# Side-chain swaps in a nanobody against a RelE/StbE toxin

The target is a bacterial type II toxin-antitoxin system mRNA interferase toxin of the RelE/StbE family.

Target sequence: MAWTIEYDEEAVRDLKKLDRRAQREILDYMGQRIGRAEDPRSFGKPLRHSKFGLWRYRVRDYRIICQLQQAKLIVLVVAVGHRSNVYAD

Starting nanobody, numbered sequentially along the chain: EVQVVESGGGLVQPGGSLRLSCAASGFSLGFPNVVVAWYRQAPGNQHERVAIITRSGTADYRDSVKGRFTISRDNAKNTGYLQMNSLKSEDTAVYYCATIKLSFSGQDELEVYWGQGTQVTVSS

Predicted structure:
């Protein structure tokens, strides 16, 4: 049973800061890979040291952080960002 | 220094209500990608997530508290809340607030700041 992909308002703002190619790749990944999976946990991995129900996916150097709402069968995208090197600030 | 302080716990009869507060200092809940969660632990049990809320206000709840508990946050006051109504004896636990800063720095770790906990006791 496929889960529904939803985007938190903050995640939409995160996406809009990225170039259009990154936006398309992330939206395609979430819609076509994760949204068609019978279990979205078959991809990505749980965030470490956490029982918060937070899951992380990767698309190239981008991280997609989701809250998995199992009772509702919703994958809520809560944050999107580039794996940036802290030395680059 | 980052600090998180819970308050509002106490002794209450079944069916009663309590409002827990989670005051943060040393960083802002209004920063991007900050999530607030409430956990609880009863003696002999594992920590369990009670509720979680995104910066924009999207909340999710443990099934056993849905309809009775409401998580919220006031980013301007740098404070999270858990309104607990229709309390039951199984809600007795120490309640912990976590403020969680989501990171993309290439490690799979969260920056999590826990409070000290506040006791909620529902006497039967």
């Amino acid at each position: 049973m496929a889960w529904t992909i939803e985007y938190d308002e903050e995640a939409v703002r995160d996406l809009k800061k990225l170039d259009r190619r990154a936006q398309r790749e992330i939206l395609d990944y979430m819609g076509q890979r994760i949204g068609r999976a019978e279990d979205p946990r078959s991809f990505g991995k749980p965030l470490r040291h956490s029982k918060f129900g937070l899951w992380r996916y990767r698309v190239r150097d981008y991280r997609i952080i989701c809250q998995l709402q199992q009772a509702k069968l919703i994958v809520l995208v809560v944050a999107v960002g580039h794996r940036s090197n802290v030395y680059a600030d | 220094e980052v600090q998180v302080v819970e308050s509002g716990g106490g002794l209450v009869q079944p069916g009663g209500s309590l409002r827990l507060s989670c005051a943060a200092s040393g960083f802002s809940l209004g920063f991007p990608n900050v999530v607030v969660a409430w956990y609880r632990q009863a003696p002999g049990n594992q920590h369990e997530r009670v509720a979680i809320i995104t910066r924009s206000g999207t909340a999710d709840y443990r099934d056993s508290v849905k309809g009775r508990f409401t998580i919220s946050r006031d980013n301007a006051k740098n404070t999270g809340y858990l309104q607990m109504n229709s309390l039951k004896s199984e809600d007795t636990a120490v309640y912990y607030c976590a403020t969680i800063k989501l990171s993309f720095s290439g490690q799979d770790e969260l920056e999590v700041y826990w409070g000290q906990g506040t006791q909620v006791t529902v006497s039967s």

All structures and binding changes described here are computed, and none has been checked by measurement.

## 1. Pro32→His

Pro32→His, in CDR1, leaves predicted affinity about level with the starting design, which remains the reference. Proline only grazes target Glu10, and histidine finds no lasting partner. Binder Asn33 loses its backbone hydrogen bond to Glu10, while binder Arg55 gains a salt bridge to target Asp14. Such changes may cancel out.

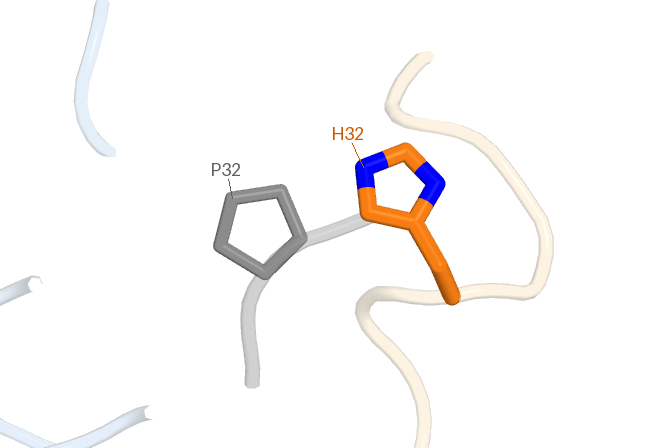
Pro32→His, with the old binder laid onto the new pose, the old side chain gray and the new orange; target residues, blue in close-ups, are too distant to appear. Only one of the repeated predictions is pictured each time, with dashes for its possible hydrogen bonds; the text counts only contacts that most of the models share.

## 2. Asp108→Glu

The CDR3 swap Asp108→Glu is computed to be neutral and is not kept. Aspartate only brushes target Leu47, Arg48 and Arg56, and the longer glutamate makes no stable contact, suggesting that neither acid contributes much here.

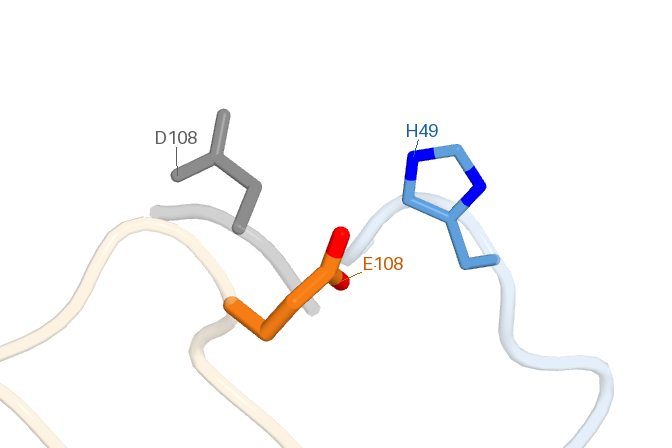
Asp108→Glu near target His49, with the old binder laid onto the new pose.

## 3. Phe104→Lys

Predicted affinity falls with Phe104→Lys in CDR3. The reference's aromatic ring lies against target Arg63, Ile65, Ala79, Val80 and Gly81, whereas lysine holds none of them. The binder shifts, and its Asp60 loses a salt bridge to target Lys72. A positive charge probably suits this largely nonpolar patch poorly.

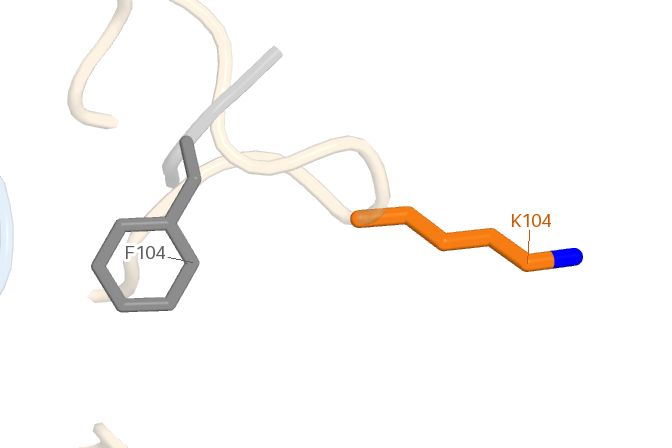
Phe104→Lys, with the old binder laid onto the new pose and no target residue near enough to draw.

## 4. Phe104→Arg

Phe104→Arg brings a large predicted loss. The mutant cannot be placed reliably on the target, so its contacts are unknown. Both lysine and arginine replace a hydrophobic ring with a positive charge at a site bordered by target Arg63, which may explain both losses. Phenylalanine stays.

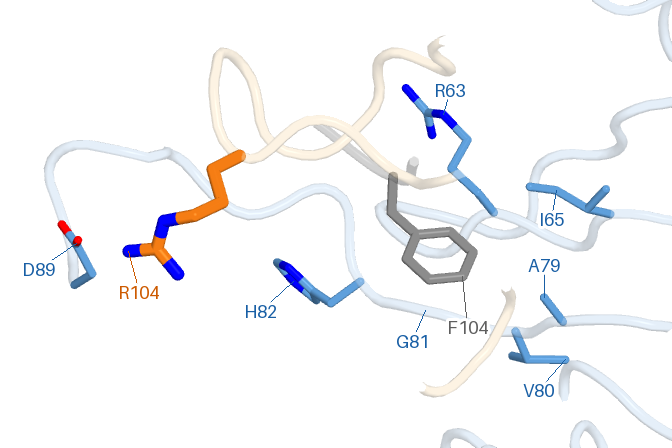
Phe104→Arg laid onto the reference pose, with target residues including Arg63, Ile65, Ala79, Val80 and Gly81.

## 5. Ser105→Tyr

With Ser105→Tyr in CDR3, predicted affinity holds about steady, and the reference stands. Serine scarcely reaches target Arg83, while tyrosine rests against target Ser84 and Asn85. Added contact alone evidently does not guarantee a predicted gain.

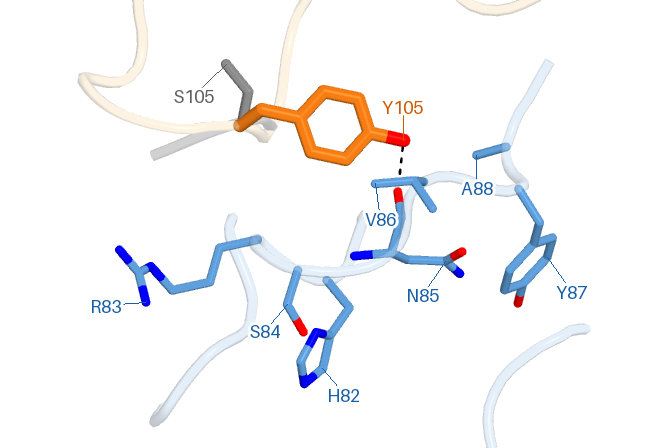
Ser105→Tyr beside the target stretch from His82 to Ala88.

## 6. Asp60→Ser

Asp60→Ser, in CDR2, is computed to be strongly unfavorable. Aspartate sits against target Gln69 and forms a salt bridge with target Lys72. No dependable arrangement emerges for the mutant, but serine cannot supply that charge pair, a plausible cause of the loss.

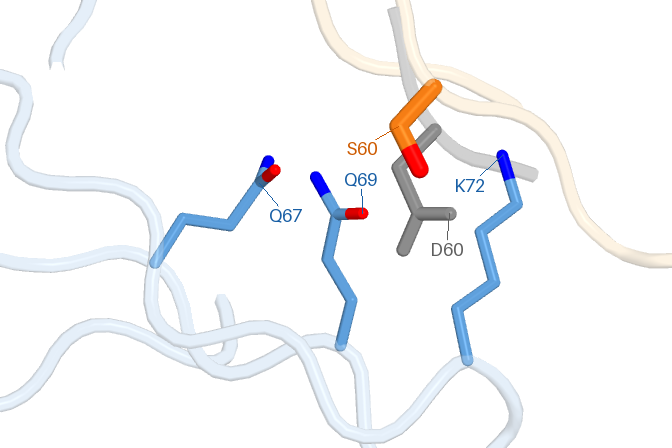
Asp60→Ser with target Gln67, Gln69 and Lys72.

## 7. Leu102→Ile

Predicted affinity rises with Leu102→Ile in CDR3, and this mutant becomes the reference. Leucine contacts target Ile65, and isoleucine reaches target Ala79 as well. Elsewhere, binder Ile52 meets target Gln67, and binder Leu110 trades target Phe52 for Leu54. The two side chains are equal in size, so branching nearer the backbone probably gives the better fit.

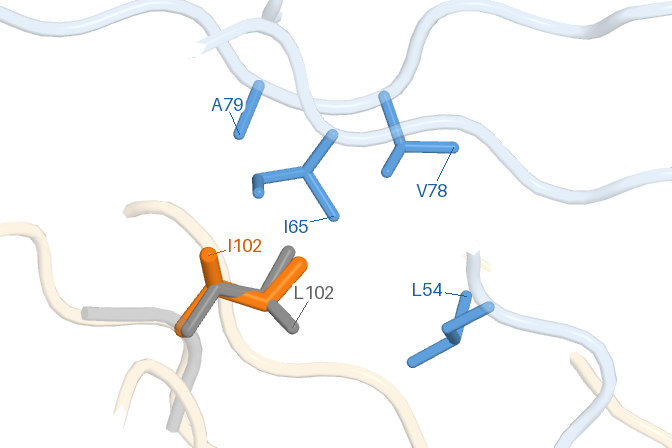
Leu102→Ile among target Leu54, Ile65, Val78 and Ala79.

## 8. Ser56→Arg

The CDR2 swap Ser56→Arg produces a large predicted loss. Serine hydrogen-bonds to target Asp8. Arginine instead lies along target Glu9 and Glu10, forming a salt bridge with Glu9 but approaching the like charge of target Arg13. The new pairing apparently cannot repay the missing hydrogen bond and the repulsion.

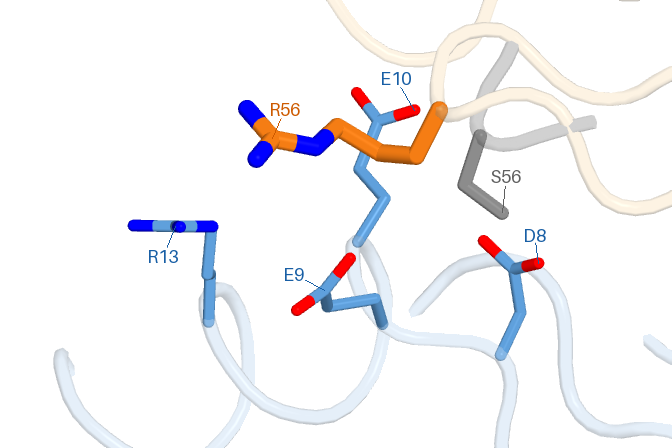
Ser56→Arg with target Asp8, Glu9, Glu10 and Arg13.

## 9. Glu109→Lys

Reversing a CDR3 charge with Glu109→Lys lowers predicted affinity. Glutamate touches target Leu47 and forms salt bridges with target Arg56 and Arg63. Lysine keeps none of these contacts, as expected for a positive side chain facing arginines.

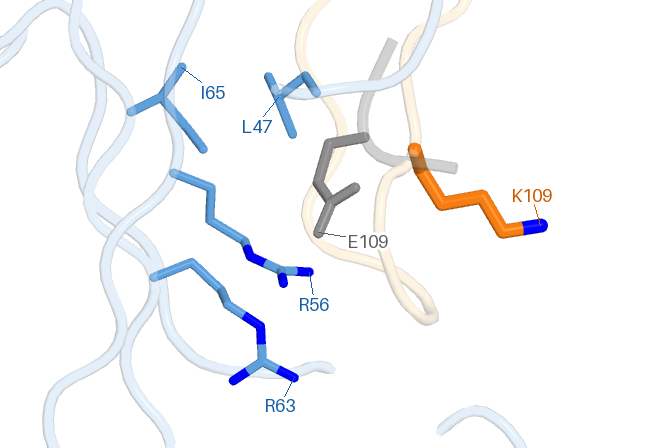
Glu109→Lys with target Leu47, Arg56, Arg63 and Ile65.

## 10. Leu110→Trp

Predicted affinity falls sharply for Leu110→Trp in CDR3. Leucine nestles among target Leu47, His49 and Leu54. Tryptophan retains Leu47, leans on target Arg48 and hydrogen-bonds to its backbone, but gives up His49 and Leu54. The indole may be too bulky for the space that leucine fills.

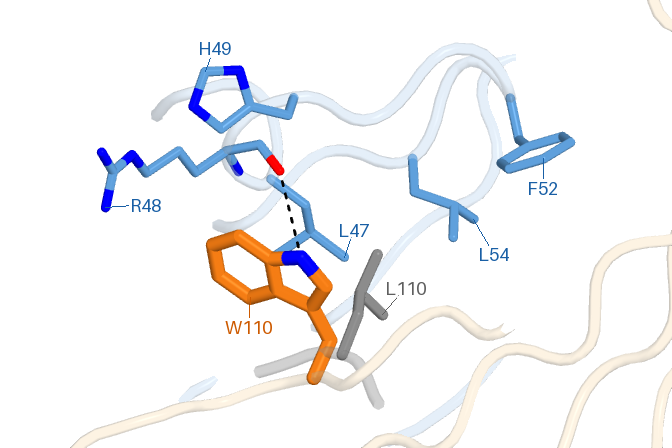
Leu110→Trp with target Leu47, Arg48, His49, Phe52 and Leu54.

## 11. Thr54→Val

Thr54→Val, in CDR2, is computed to be unfavorable. Threonine lies against target Asp8 and hydrogen-bonds to it, whereas valine only skims target Asp8 and Val78. Binder Ile52 also parts from target Gln67. Valine has nearly threonine's shape, with a methyl in place of the hydroxyl, so the lost hydrogen bond is the likely cause.

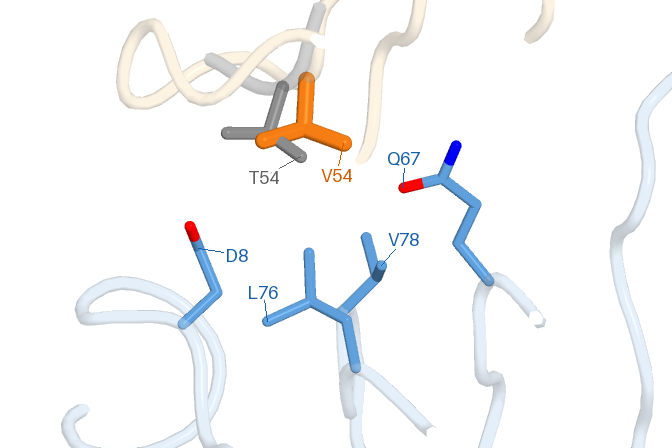
Thr54→Val with target Asp8, Gln67, Leu76 and Val78.

## 12. Glu109→Asp

Glu109→Asp makes little difference to predicted affinity, and the reference keeps glutamate. The shorter acid still touches target Leu47 and pairs with target Arg56, although the bridge to Arg63 is gone. Together with the lysine mutant, this suggests that charge matters more here than reach.

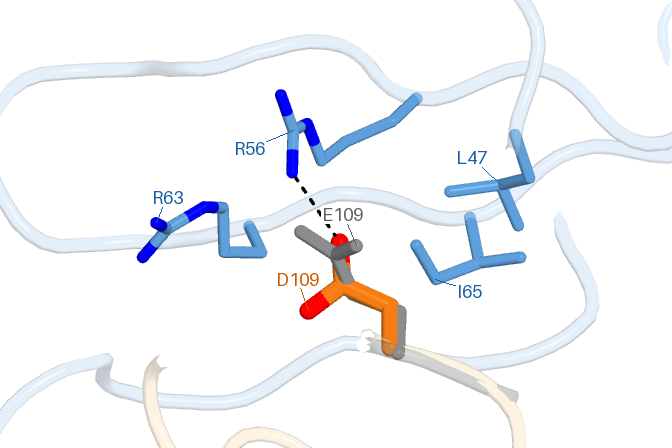
Glu109→Asp with target Leu47, Arg56, Arg63 and Ile65.

## 13. Ala98→Val

Ala98→Val, at the base of CDR3, gives a predicted gain and joins Ile102 in the reference. Local contacts do not explain this, since valine touches target Phe52 less than alanine does, and binder Tyr39 loses contacts with target Lys51 and Phe52. The benefit may be indirect: binder Ile100 now meets target Leu54, and binder Phe104 forms a hydrogen bond with target Ser84, backbone to backbone.

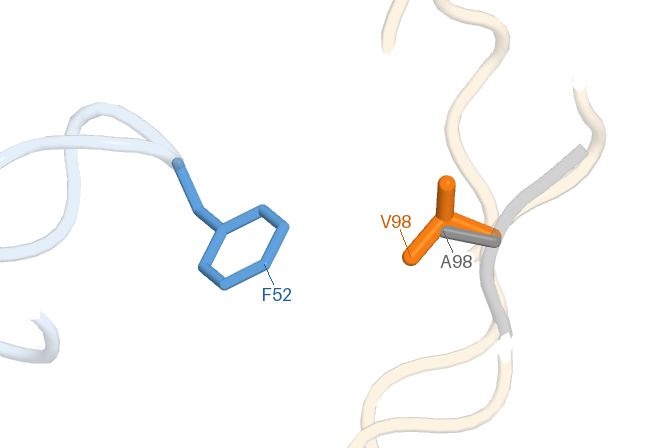
Ala98→Val beside target Phe52.

## 14. Asp60→Met

A large predicted loss follows Asp60→Met. Methionine lies against target Gln67 and Gln69 but cannot form the salt bridge to Lys72, and binder Ile100, Glu109 and Leu110 also lose contacts. Small serine and larger methionine both fare badly, which points to the negative charge as the important feature.

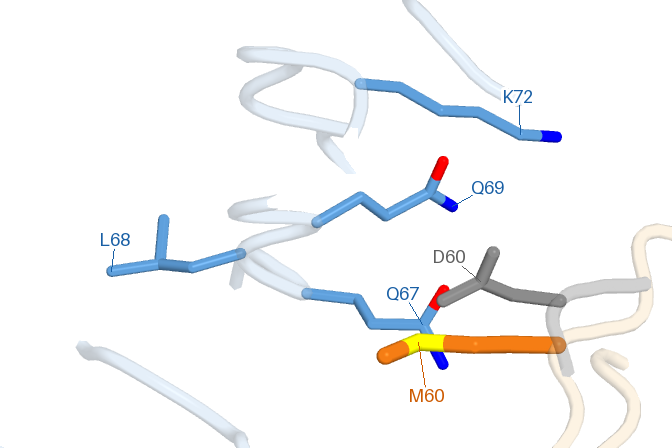
Asp60→Met with target Gln67, Leu68, Gln69 and Lys72.

## 15. Val35→Leu

The CDR1 swap Val35→Leu is computed to be favorable and is carried into the reference. Valine has no persistent target contact, while the longer leucine reaches target Leu54. This hydrophobic contact seems to outweigh the loss of binder Ile100's contact with Leu54 and of binder Phe104's backbone bond to target Ser84.

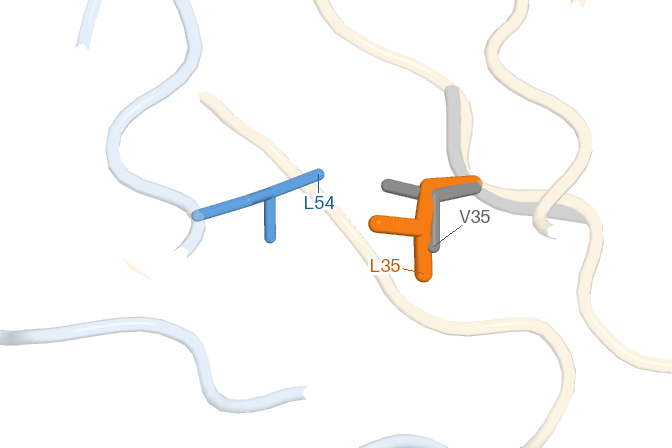
Val35→Leu beside target Leu54.

## 16. Ser56→Glu

With Ser56→Glu, predicted affinity falls, so serine stays. Glutamate forfeits the hydrogen bond to target Asp8 and pairs with target Arg13, while pressing against the target's acidic Glu9 and Glu10. Like arginine, it finds both an opposite and a like charge on this helix, so a small neutral hydrogen-bond donor probably fits better.

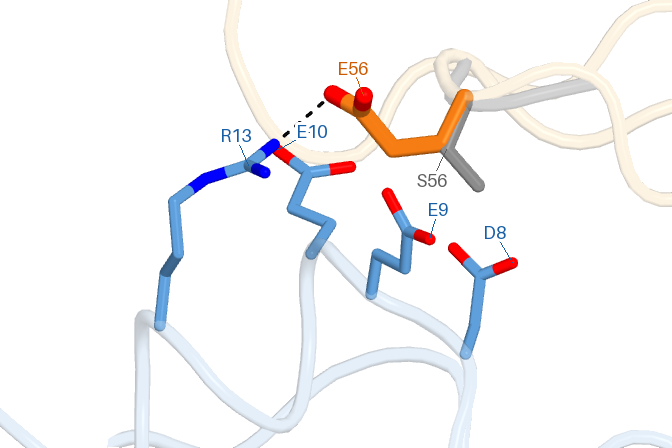
Ser56→Glu with target Asp8, Glu9, Glu10 and Arg13.

## What the target asks of a binder

The best design in the series carries Val35→Leu + Ala98→Val + Leu102→Ile, with a confidently modelled interface and a large predicted gain over the start.

Final sequence: EVQVVESGGGLVQPGGSLRLSCAASGFSLGFPNVLVAWYRQAPGNQHERVAIITRSGTADYRDSVKGRFTISRDNAKNTGYLQMNSLKSEDTAVYYCVTIKISFSGQDELEVYWGQGTQVTVSS

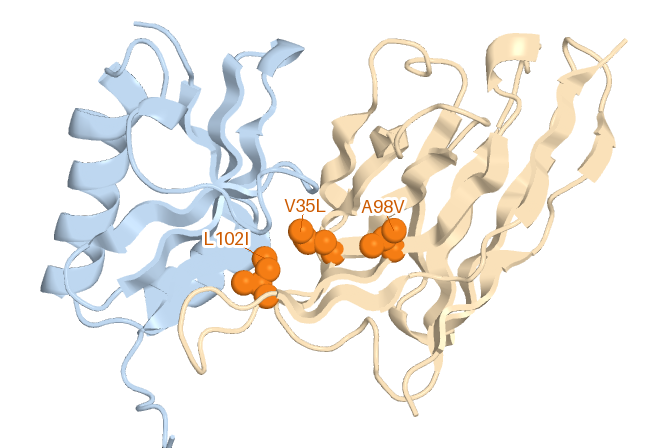
The final complex, with the target pale blue, the binder pale orange and the side chains that differ from the start as orange spheres.

The predictions favor closely fitted hydrophobic side chains: binder Phe104 and Ile102 against target Ile65 and Ala79, and binder Leu35 and Leu110 against target Leu54. Valine is preferred to alanine at binder position 98, perhaps indirectly. Binder Tyr39, Ile100, Val112 and Trp114 surround target Phe52, though no swap tests them.

Among polar contacts, they favor small hydroxyl side chains at binder positions 54 and 56 for target Asp8, aspartate at 60 for target Lys72, and either acid at 109 for target Arg56. They disfavor positive charge at binder positions 104 and 109, long charged side chains at 56, tryptophan's bulk at 110, and removal of the hydroxyl at 54 or the charge at 60.